Substitutions in a nanobody designed against a bacterial YwbE family protein

The starting design is a 120-residue nanobody whose CDR3 lies alongside a strand of its target, a bacterial YwbE family protein. All structures and outcomes here come from computation, with nothing measured at the bench. Residues are numbered sequentially along each chain, not by an antibody scheme.

Target sequence: MDGRKRSDIKPGARVQVVQKQDQRSGKLTEGVVERILTNSATHPHGIKVRLVGGVVGRVKAIIS

Starting nanobody: EVQLVESGGGLVQPGGSLRLSCAASGFTFSKNTMSWVRQAPGKGLEWIGRIEKDGTTAYNPSLKSLVTISRDNSKNTLYLQMNSLRAEDTATYYCATIVKVSKSYSRSYWGQGTTVTVSS

The predicted pose of the binder on its target:
């Protein structure tokens, strides 16, 4: 799943995100969702989350 | 190999204090932001705070008056000081970090946790 629907993401899910500073490189950061930050049901660039550890990024893949 | 091992948990009376430790290995501890998280029985994950490589801290506002995070880079050890403990602070406490695995990928790592029980 590509992480553009808020309903597909739950706290505790393992995801890969792209941080704002990594948008050009496409570097992925894998972590566990601590909090969903996007309030809308969808976002074309991915739902924004905060990972455990404080990293903020937009979900590119839901691993589990 | 990245390892994080929490210790210092146990039984403590309400109003008491406890200091947790997290021993780190397999990465350059002094260059990584370190975090504490907890999970009470039957509850979701709750972020406690983080400490950056330069010692700058940030805390969950609801816990800020109760906790202090520190690090000792010479011992590769992260600390969580907790004061004025209450029954709702009963939880498993984890340390966590994100480590660069390659130029294109970083991954989170967690310890196994240490359990704190606050019992009247």
């Amino acid at each position: 799943m590509d992480g553009r629907k808020r309903s597909d993401i739950k706290p505790g899910a393992r995801v890969q995100v792209v941080q704002k500073q990594d948008q050009r490189s496409g570097k992925l950061t894998e972590g566990v969702v601590e909090r969903i930050l996007t309030n809308s049901a969808t976002h074309p660039h991915g739902i924004k989350v905060r990972l455990v550890g404080g990293v903020v990024g937009r979900v590119k893949a839901i691993i589990s | 190999e990245v390892q994080l091992v929490e210790s210092g948990g146990g039984l403590v009376q309400p109003g008491g204090s406890l200091r947790l430790s997290c021993a780190a290995s397999g990465f350059t501890f002094s260059k990584n932001t370190m975090s504490w998280v907890r999970q009470a029985p039957g509850k979701g994950l709750e972020w406690i705070g983080r400490i950056e490589k330069d010692g700058t801290t940030a805390y969950n506002p609801s816990l800020k008056s109760l906790v202090t995070i520190s690090r000792d880079n010479s011992k590769n050890t992260l600390y969580l000081q907790m004061n004025s403990l209450r029954a709702e602070d009963t939880a498993t406490y984890y340390c966590a970090t994100i480590v660069k695995v390659s130029k294109s990928y970083s991954r989170s790592y967690w310890g196994q946790g240490t359990t704190v029980t606050v019992s009247s």

The binder's Ser104, Ser106 and Ser108 pair backbone to backbone with the target's Leu28 and Glu30. Between them, Tyr105 hydrogen bonds to target Gln16 and Glu30, and Arg107 forms a salt bridge with that glutamate. Ile98, also in CDR3, rests on target Thr29 and Val55. From the framework, Val37 and Trp110 cover target Val52, Trp110 also reaches Val32, and Trp47 lies against target Glu34. Ser35 in CDR1 hydrogen bonds to the backbone of target Gly53.

Changing isoleucine 98 to threonine and arginine 107 to lysine gives a variant that ranks lower than the start. The model cannot place it reliably, so the cause is an inference: threonine offers less nonpolar surface to target Thr29 and Val55, and lysine may not reproduce the salt bridge to Glu30.

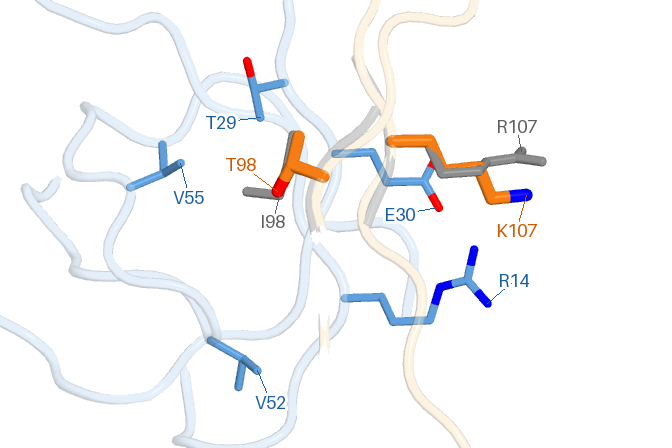
Ile98 to threonine and Arg107 to lysine, with old side chains gray, new ones orange, and target residues including Thr29, Glu30 and Val55 blue. Dashes in these pictures mark polar contacts in a single prediction; some don't hold up in repeat predictions, and the text doesn't count them.

Serine 35 to isoleucine with serine 108 to glycine is a large predicted loss, with no dependable binding arrangement. Isoleucine has no hydroxyl for target Gly53, and glycine may loosen the backbone that pairs with target Glu30.

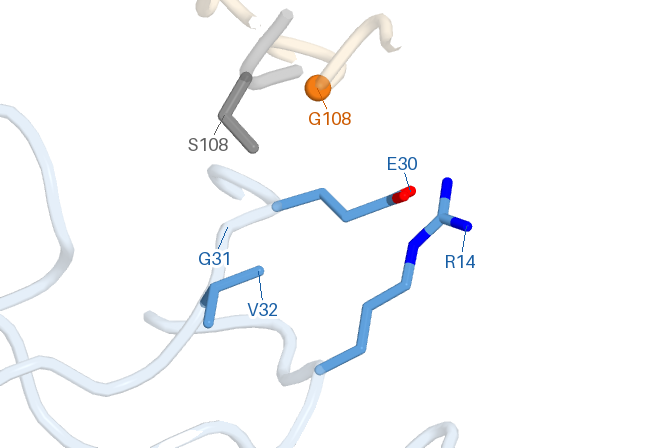
Ser108 to glycine beside target Glu30, Gly31 and Val32.

Arginine 50 to valine in CDR2, with alanine 96 to tryptophan in CDR3, ranks far lower. The original residues only graze target Gly53 and Val52, respectively, so lost contacts explain little. Tryptophan may be too bulky here, though the modelled complex is too uncertain to show it.

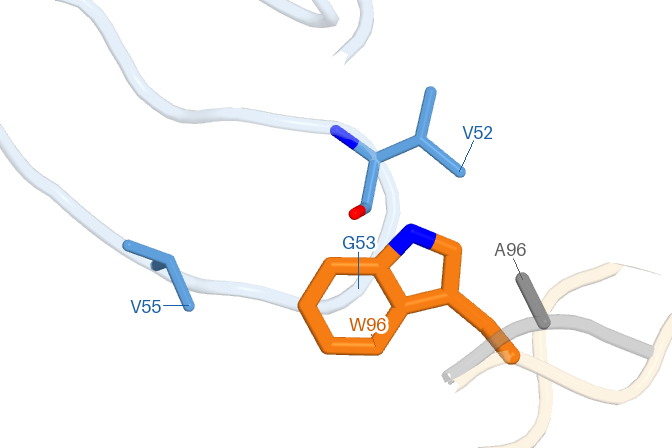
Ala96 to tryptophan near target Val52, Gly53 and Val55.

With tyrosine 105 to arginine and serine 106 to phenylalanine, the nanobody is much less likely to bind, by the model, and finds no settled position. Tyr105 normally lies across target Gln16, Leu28 and Glu30, while Ser106 sits against target Thr29 and hydrogen bonds to Lys27. Removing one ring and adding another next door could upset the strand pairing.

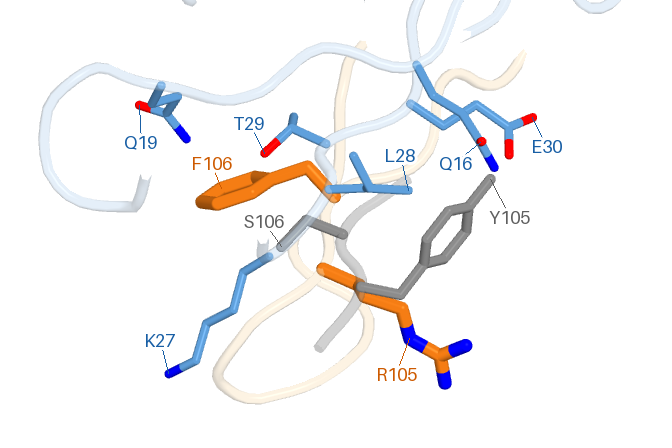
Tyr105 to arginine and Ser106 to phenylalanine, with target Gln16 and Lys27 through Glu30.

Serine 35 to histidine plus serine 106 to tryptophan ranks far lower. Rings replace two small side chains that hydrogen bond to target Gly53 and Lys27. Crowding is plausible, but the new contacts cannot be read with confidence.

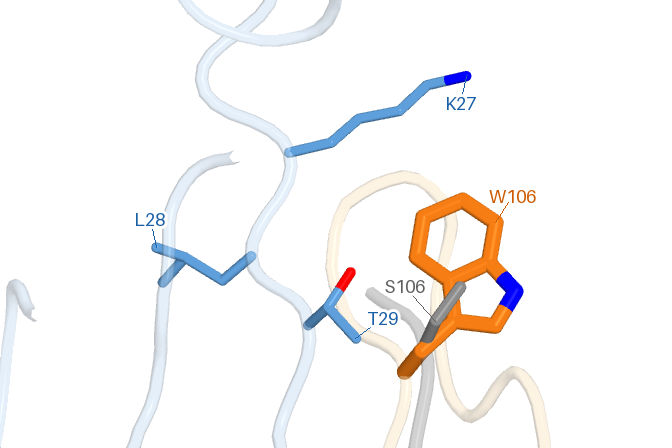
Ser106 to tryptophan beside target Lys27, Leu28 and Thr29.

Changing serine 35 to arginine and serine 106 to histidine brings a large predicted loss and no reliable complex. Both replacements can donate hydrogen bonds, which suggests that polarity alone cannot stand in for serine's compact fit at one or both sites.

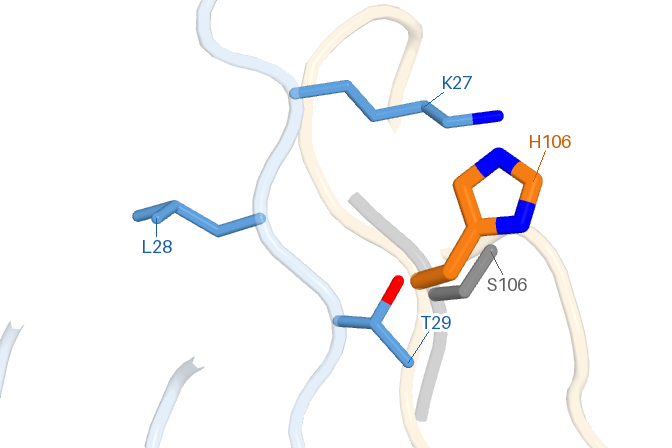
Ser106 to histidine beside target Lys27, Leu28 and Thr29.

The variant carrying isoleucine 98 to valine and serine 104 to tyrosine ranks lower, and its placement is uncertain. Valine, one carbon smaller, may cover target Thr29 and Val55 less fully. Ser104 holds target Leu28 through its backbone, so that contact says little about tyrosine's effect.

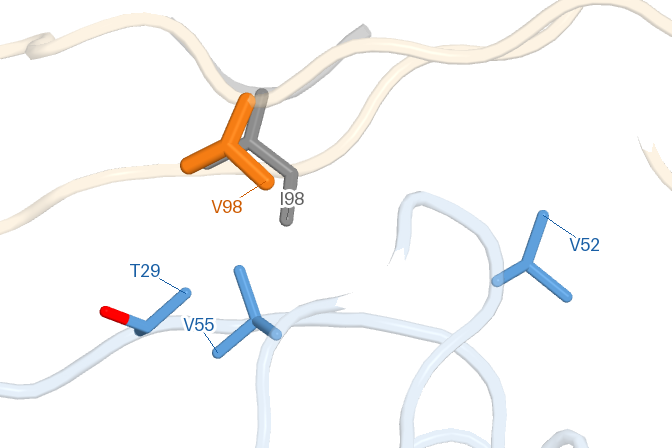
Ile98 to valine near target Thr29, Val52 and Val55.

Tyrosine 105 to valine with serine 106 to methionine is a predicted loss. No trustworthy geometry emerges, but valine cannot make tyrosine's hydrogen bonds to target Gln16 and Glu30, and methionine may need more room than target Thr29 allows.

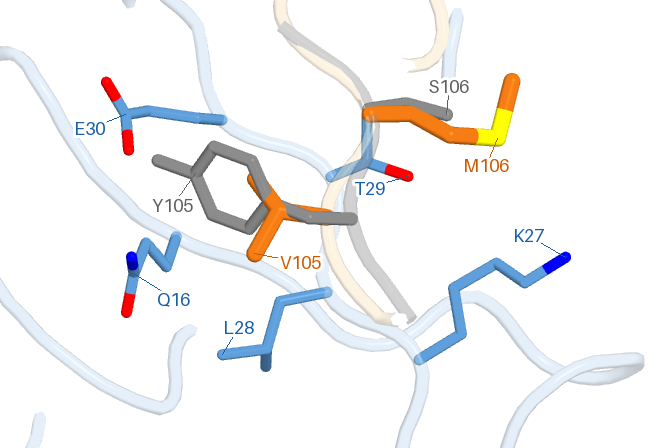
Tyr105 to valine and Ser106 to methionine, with target Gln16 and Lys27 through Glu30.

Arginine 50 to tyrosine together with tyrosine 105 to proline ranks far lower, with no clear docking. Proline removes the aromatic contact with target Gln16, Leu28 and Glu30, and probably distorts the paired backbone on either side. The share due to binder position 50 is unknown.

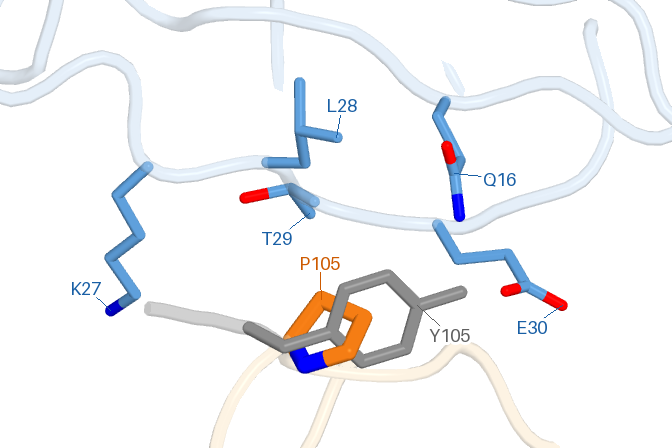
Tyr105 to proline near target Gln16, Leu28 and Glu30.

Serine 104 to aspartate with serine 108 to asparagine ranks higher, and replaces the start as the current lead. Asp104 keeps the backbone bond to target Leu28. Asn108 stays paired with target Glu30, and now also rests on Gly31 and hydrogen bonds to the backbone of Val32 and Val52. An amide reaching exposed backbone is a likely reason, though the substitutions are not separated. Elsewhere, Trp47 gains a hydrogen bond to target Glu34 and Ile98 meets target Gly53, while Tyr105 leaves target Gln16 and Arg107 loses its salt bridge.

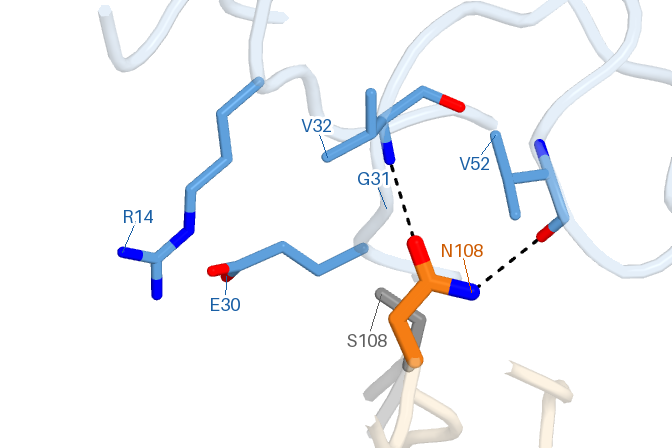
Ser108 to asparagine with target Glu30, Gly31, Val32 and Val52.

Changing aspartate 104 to serine and asparagine 108 to glutamate is a predicted loss against the current lead. Glu108 adds contacts at target Val52 and Gly53, but Trp47 loses its bond to target Glu34, and Ser35 shifts from target Gly53 to Val52. The added contacts may not repay the cost of burying a charge, and the reversal at 104 may also matter.

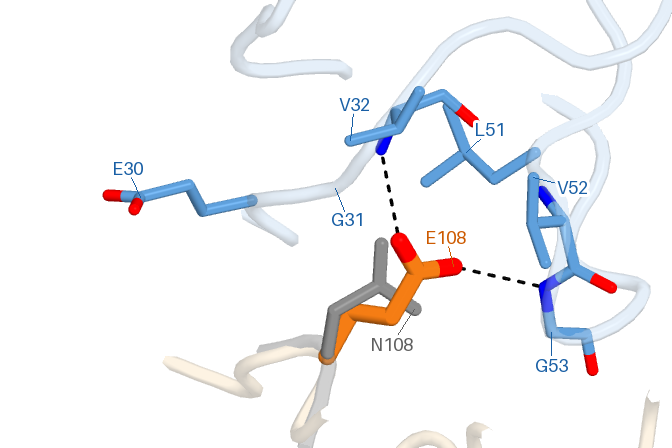
Asn108 to glutamate with target Gly31, Val32, Val52 and Gly53.

Arginine 50 to threonine plus arginine 107 to lysine makes binding much less likely, by the model. In the current lead, the binder's Arg50 forms a salt bridge with target Glu34, despite lying against the target's own positively charged Arg50, and Arg107 leans on target Glu30. The variant has no dependable placement, but threonine's inability to form that bridge could contribute.

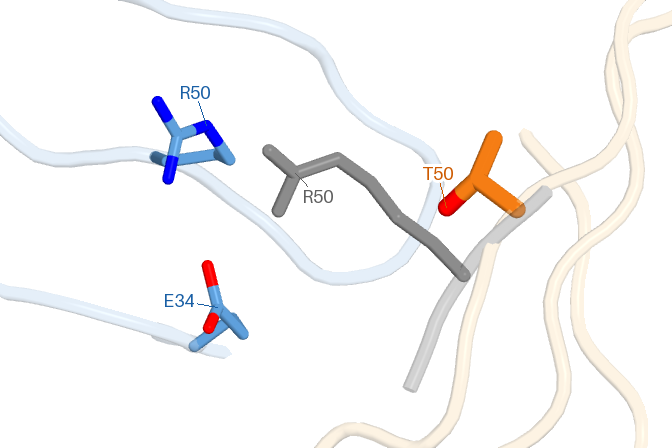
Binder Arg50 to threonine near the target's Glu34 and Arg50.

Lysine 100 to histidine with serine 106 to threonine, both in CDR3, ranks far lower and leaves the complex ill defined. Lys100 only brushes target Lys27, whereas Ser106 is central to the pairing. Even one extra methyl group may fit poorly against target Thr29, although histidine's part cannot be excluded.

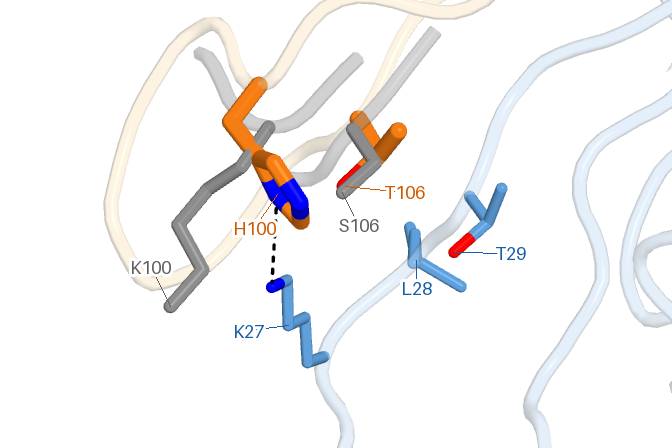
Lys100 to histidine and Ser106 to threonine, with target Lys27, Leu28 and Thr29.

Lysine 103 to proline with asparagine 108 to glutamine is a predicted gain, and this variant becomes the current lead. Pro103, like the lysine, hardly meets target Lys27, so any benefit may come from stiffening CDR3. Gln108 keeps asparagine's contacts, and its backbone adds a hydrogen bond to target Arg14. Tyr105 regains target Gln16 and Arg107 its bridge to target Glu30, while Ser35 and Trp47 give up their contacts with target Gly53 and Glu34. The longer amide may let CDR3 sit more favorably, but either substitution could be responsible.

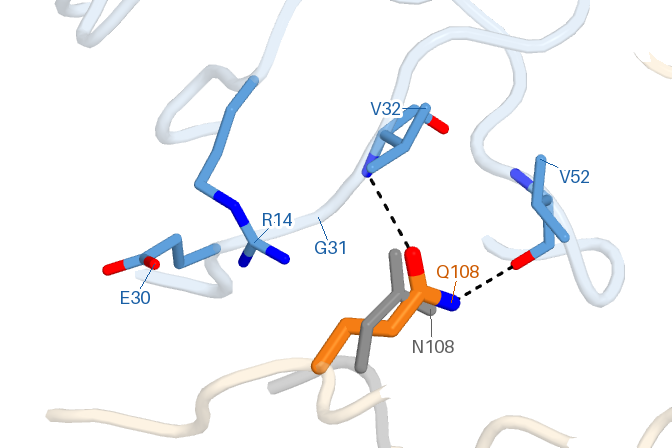
Asn108 to glutamine with target Arg14, Glu30, Val32 and Val52.

Made on this lead, isoleucine 98 to threonine and arginine 107 to lysine rank lower. Thr98 loses target Val55 and only skims Thr29, while Lys107 lies against target Glu30 without a salt bridge. This supports the earlier reading of the same pair, without showing which loss matters more.

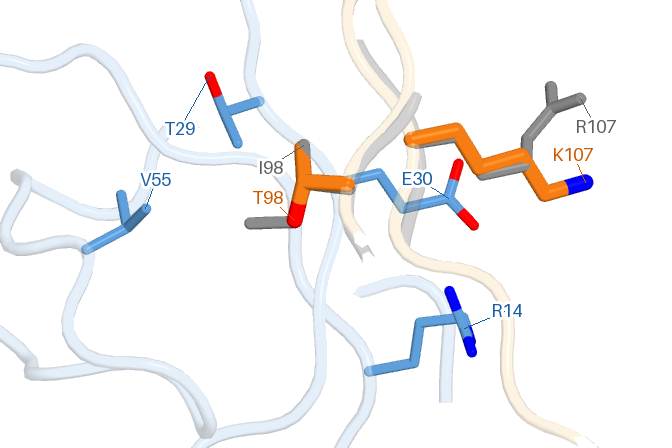
Ile98 to threonine and Arg107 to lysine, with target Thr29, Glu30 and Val55.

Aspartate 104 to tyrosine with glutamine 108 to glutamate produces a large predicted loss. Tyr104 merely keeps the backbone bond to target Leu28. Glu108 gains a hydrogen bond to target Gly53 and rests on Val52, but drops the bonds to Arg14 and Val52. Glutamate has glutamine's shape without its side-chain hydrogen bond donor, which may suit this stretch of backbone poorly.

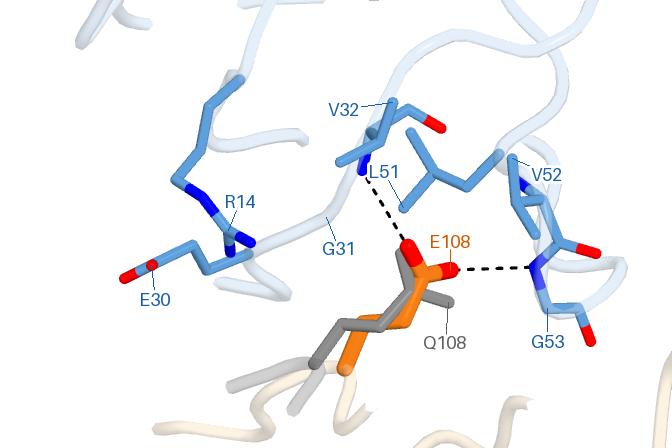
Gln108 to glutamate with target Arg14, Val32, Val52 and Gly53.

After aspartate 104 to methionine and tyrosine 105 to lysine, the design is less likely to bind, by the model. Met104 adds contacts with target Ser25 and Lys27. Lys105 forms a salt bridge with target Glu30 but abandons Gln16 and Leu28, and binder Arg107 ends up near the like charge of target Arg14. The new contacts apparently do not make up for the ring's broad coverage.

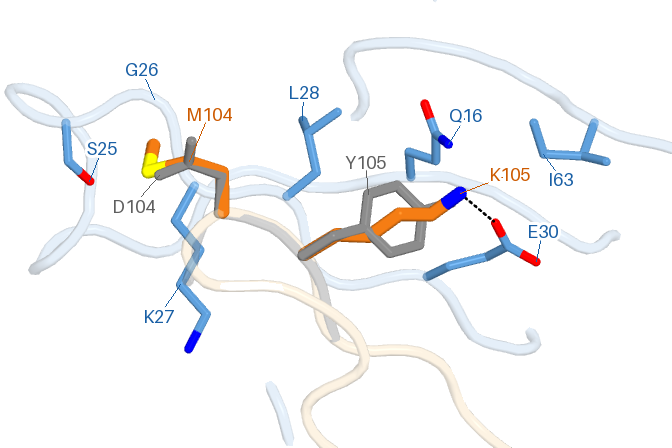
Asp104 to methionine and Tyr105 to lysine, with target Gln16, Ser25, Lys27 and Glu30.

Phenylalanine 29 to isoleucine in CDR1, with glutamine 108 to glutamate, ranks lower. Binder position 29 makes no lasting target contact in either form. Glu108 again lacks the bonds to target Arg14 and Val52, and Arg107 loses target Glu30, although Ser35 and Trp47 pick up contacts. Glutamate is the likelier cause, but an indirect effect through CDR1 is possible.

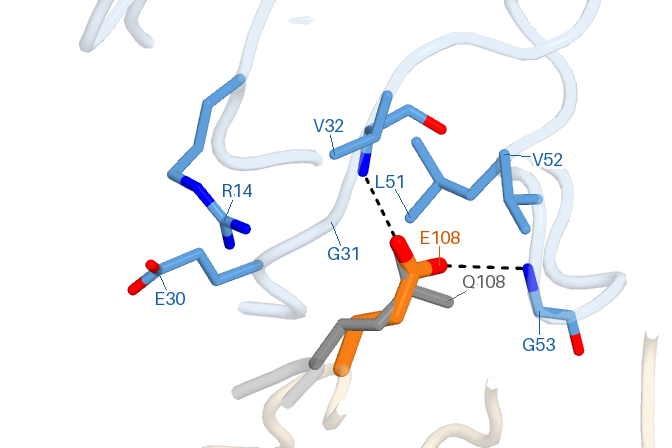
Gln108 to glutamate near target Arg14, Glu30, Val52 and Gly53.

Proline 103 to glutamate with tyrosine 105 to glutamine ranks far lower. Position 103 stays at the fringe of target Lys27, while Gln105 makes only glancing contact with target Gln16, Lys27, Leu28 and Glu30. Losing tyrosine's packing and hydrogen bonds is the most direct explanation, perhaps compounded by a looser loop.

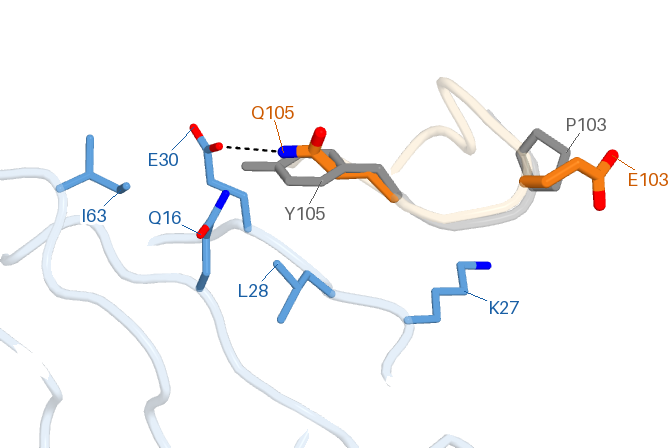
Pro103 to glutamate and Tyr105 to glutamine, with target Gln16, Lys27, Leu28 and Glu30.

The best design overall carries lysine 103 to proline, serine 104 to aspartate and serine 108 to glutamine. It ranks far higher than the start, and its interface is predicted with moderate confidence.

Final nanobody: EVQLVESGGGLVQPGGSLRLSCAASGFTFSKNTMSWVRQAPGKGLEWIGRIEKDGTTAYNPSLKSLVTISRDNSKNTLYLQMNSLRAEDTATYYCATIVKVSPDYSRQYWGQGTTVTVSS

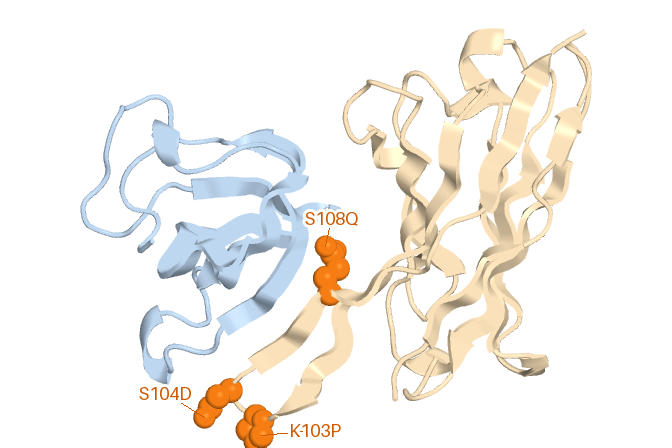
The final complex, with the target pale blue, the binder pale orange and the side chains changed from the start as orange spheres.

The predictions favor a binder whose CDR3 pairs with the target's Leu28 and Glu30 through the backbone of positions 104, 106 and 108. Along that stretch they prefer tyrosine at 105 to span target Gln16, Leu28 and Glu30, a small serine at 106 against target Thr29, and arginine at 107 for the salt bridge. Position 108 does best with a neutral amide, glutamine in the top design, reaching the backbone of target Val32 and Val52. The binder's Ile98, Val37 and Trp110 supply nonpolar cover for target Thr29, Val55, Val52 and Val32. Pro103 and Asp104 accompany the gains, though their own contributions are unresolved.

The predictions disfavor anything larger than serine at 106, replacing the tyrosine at 105, glutamate at 108, a smaller side chain at 98 and lysine at 107. Variants altering the binder's Ser35 or Arg50 also rank far lower. Because every variant pairs two substitutions, these preferences are firmest where they recur with different partners, as at 105, 106 and 108.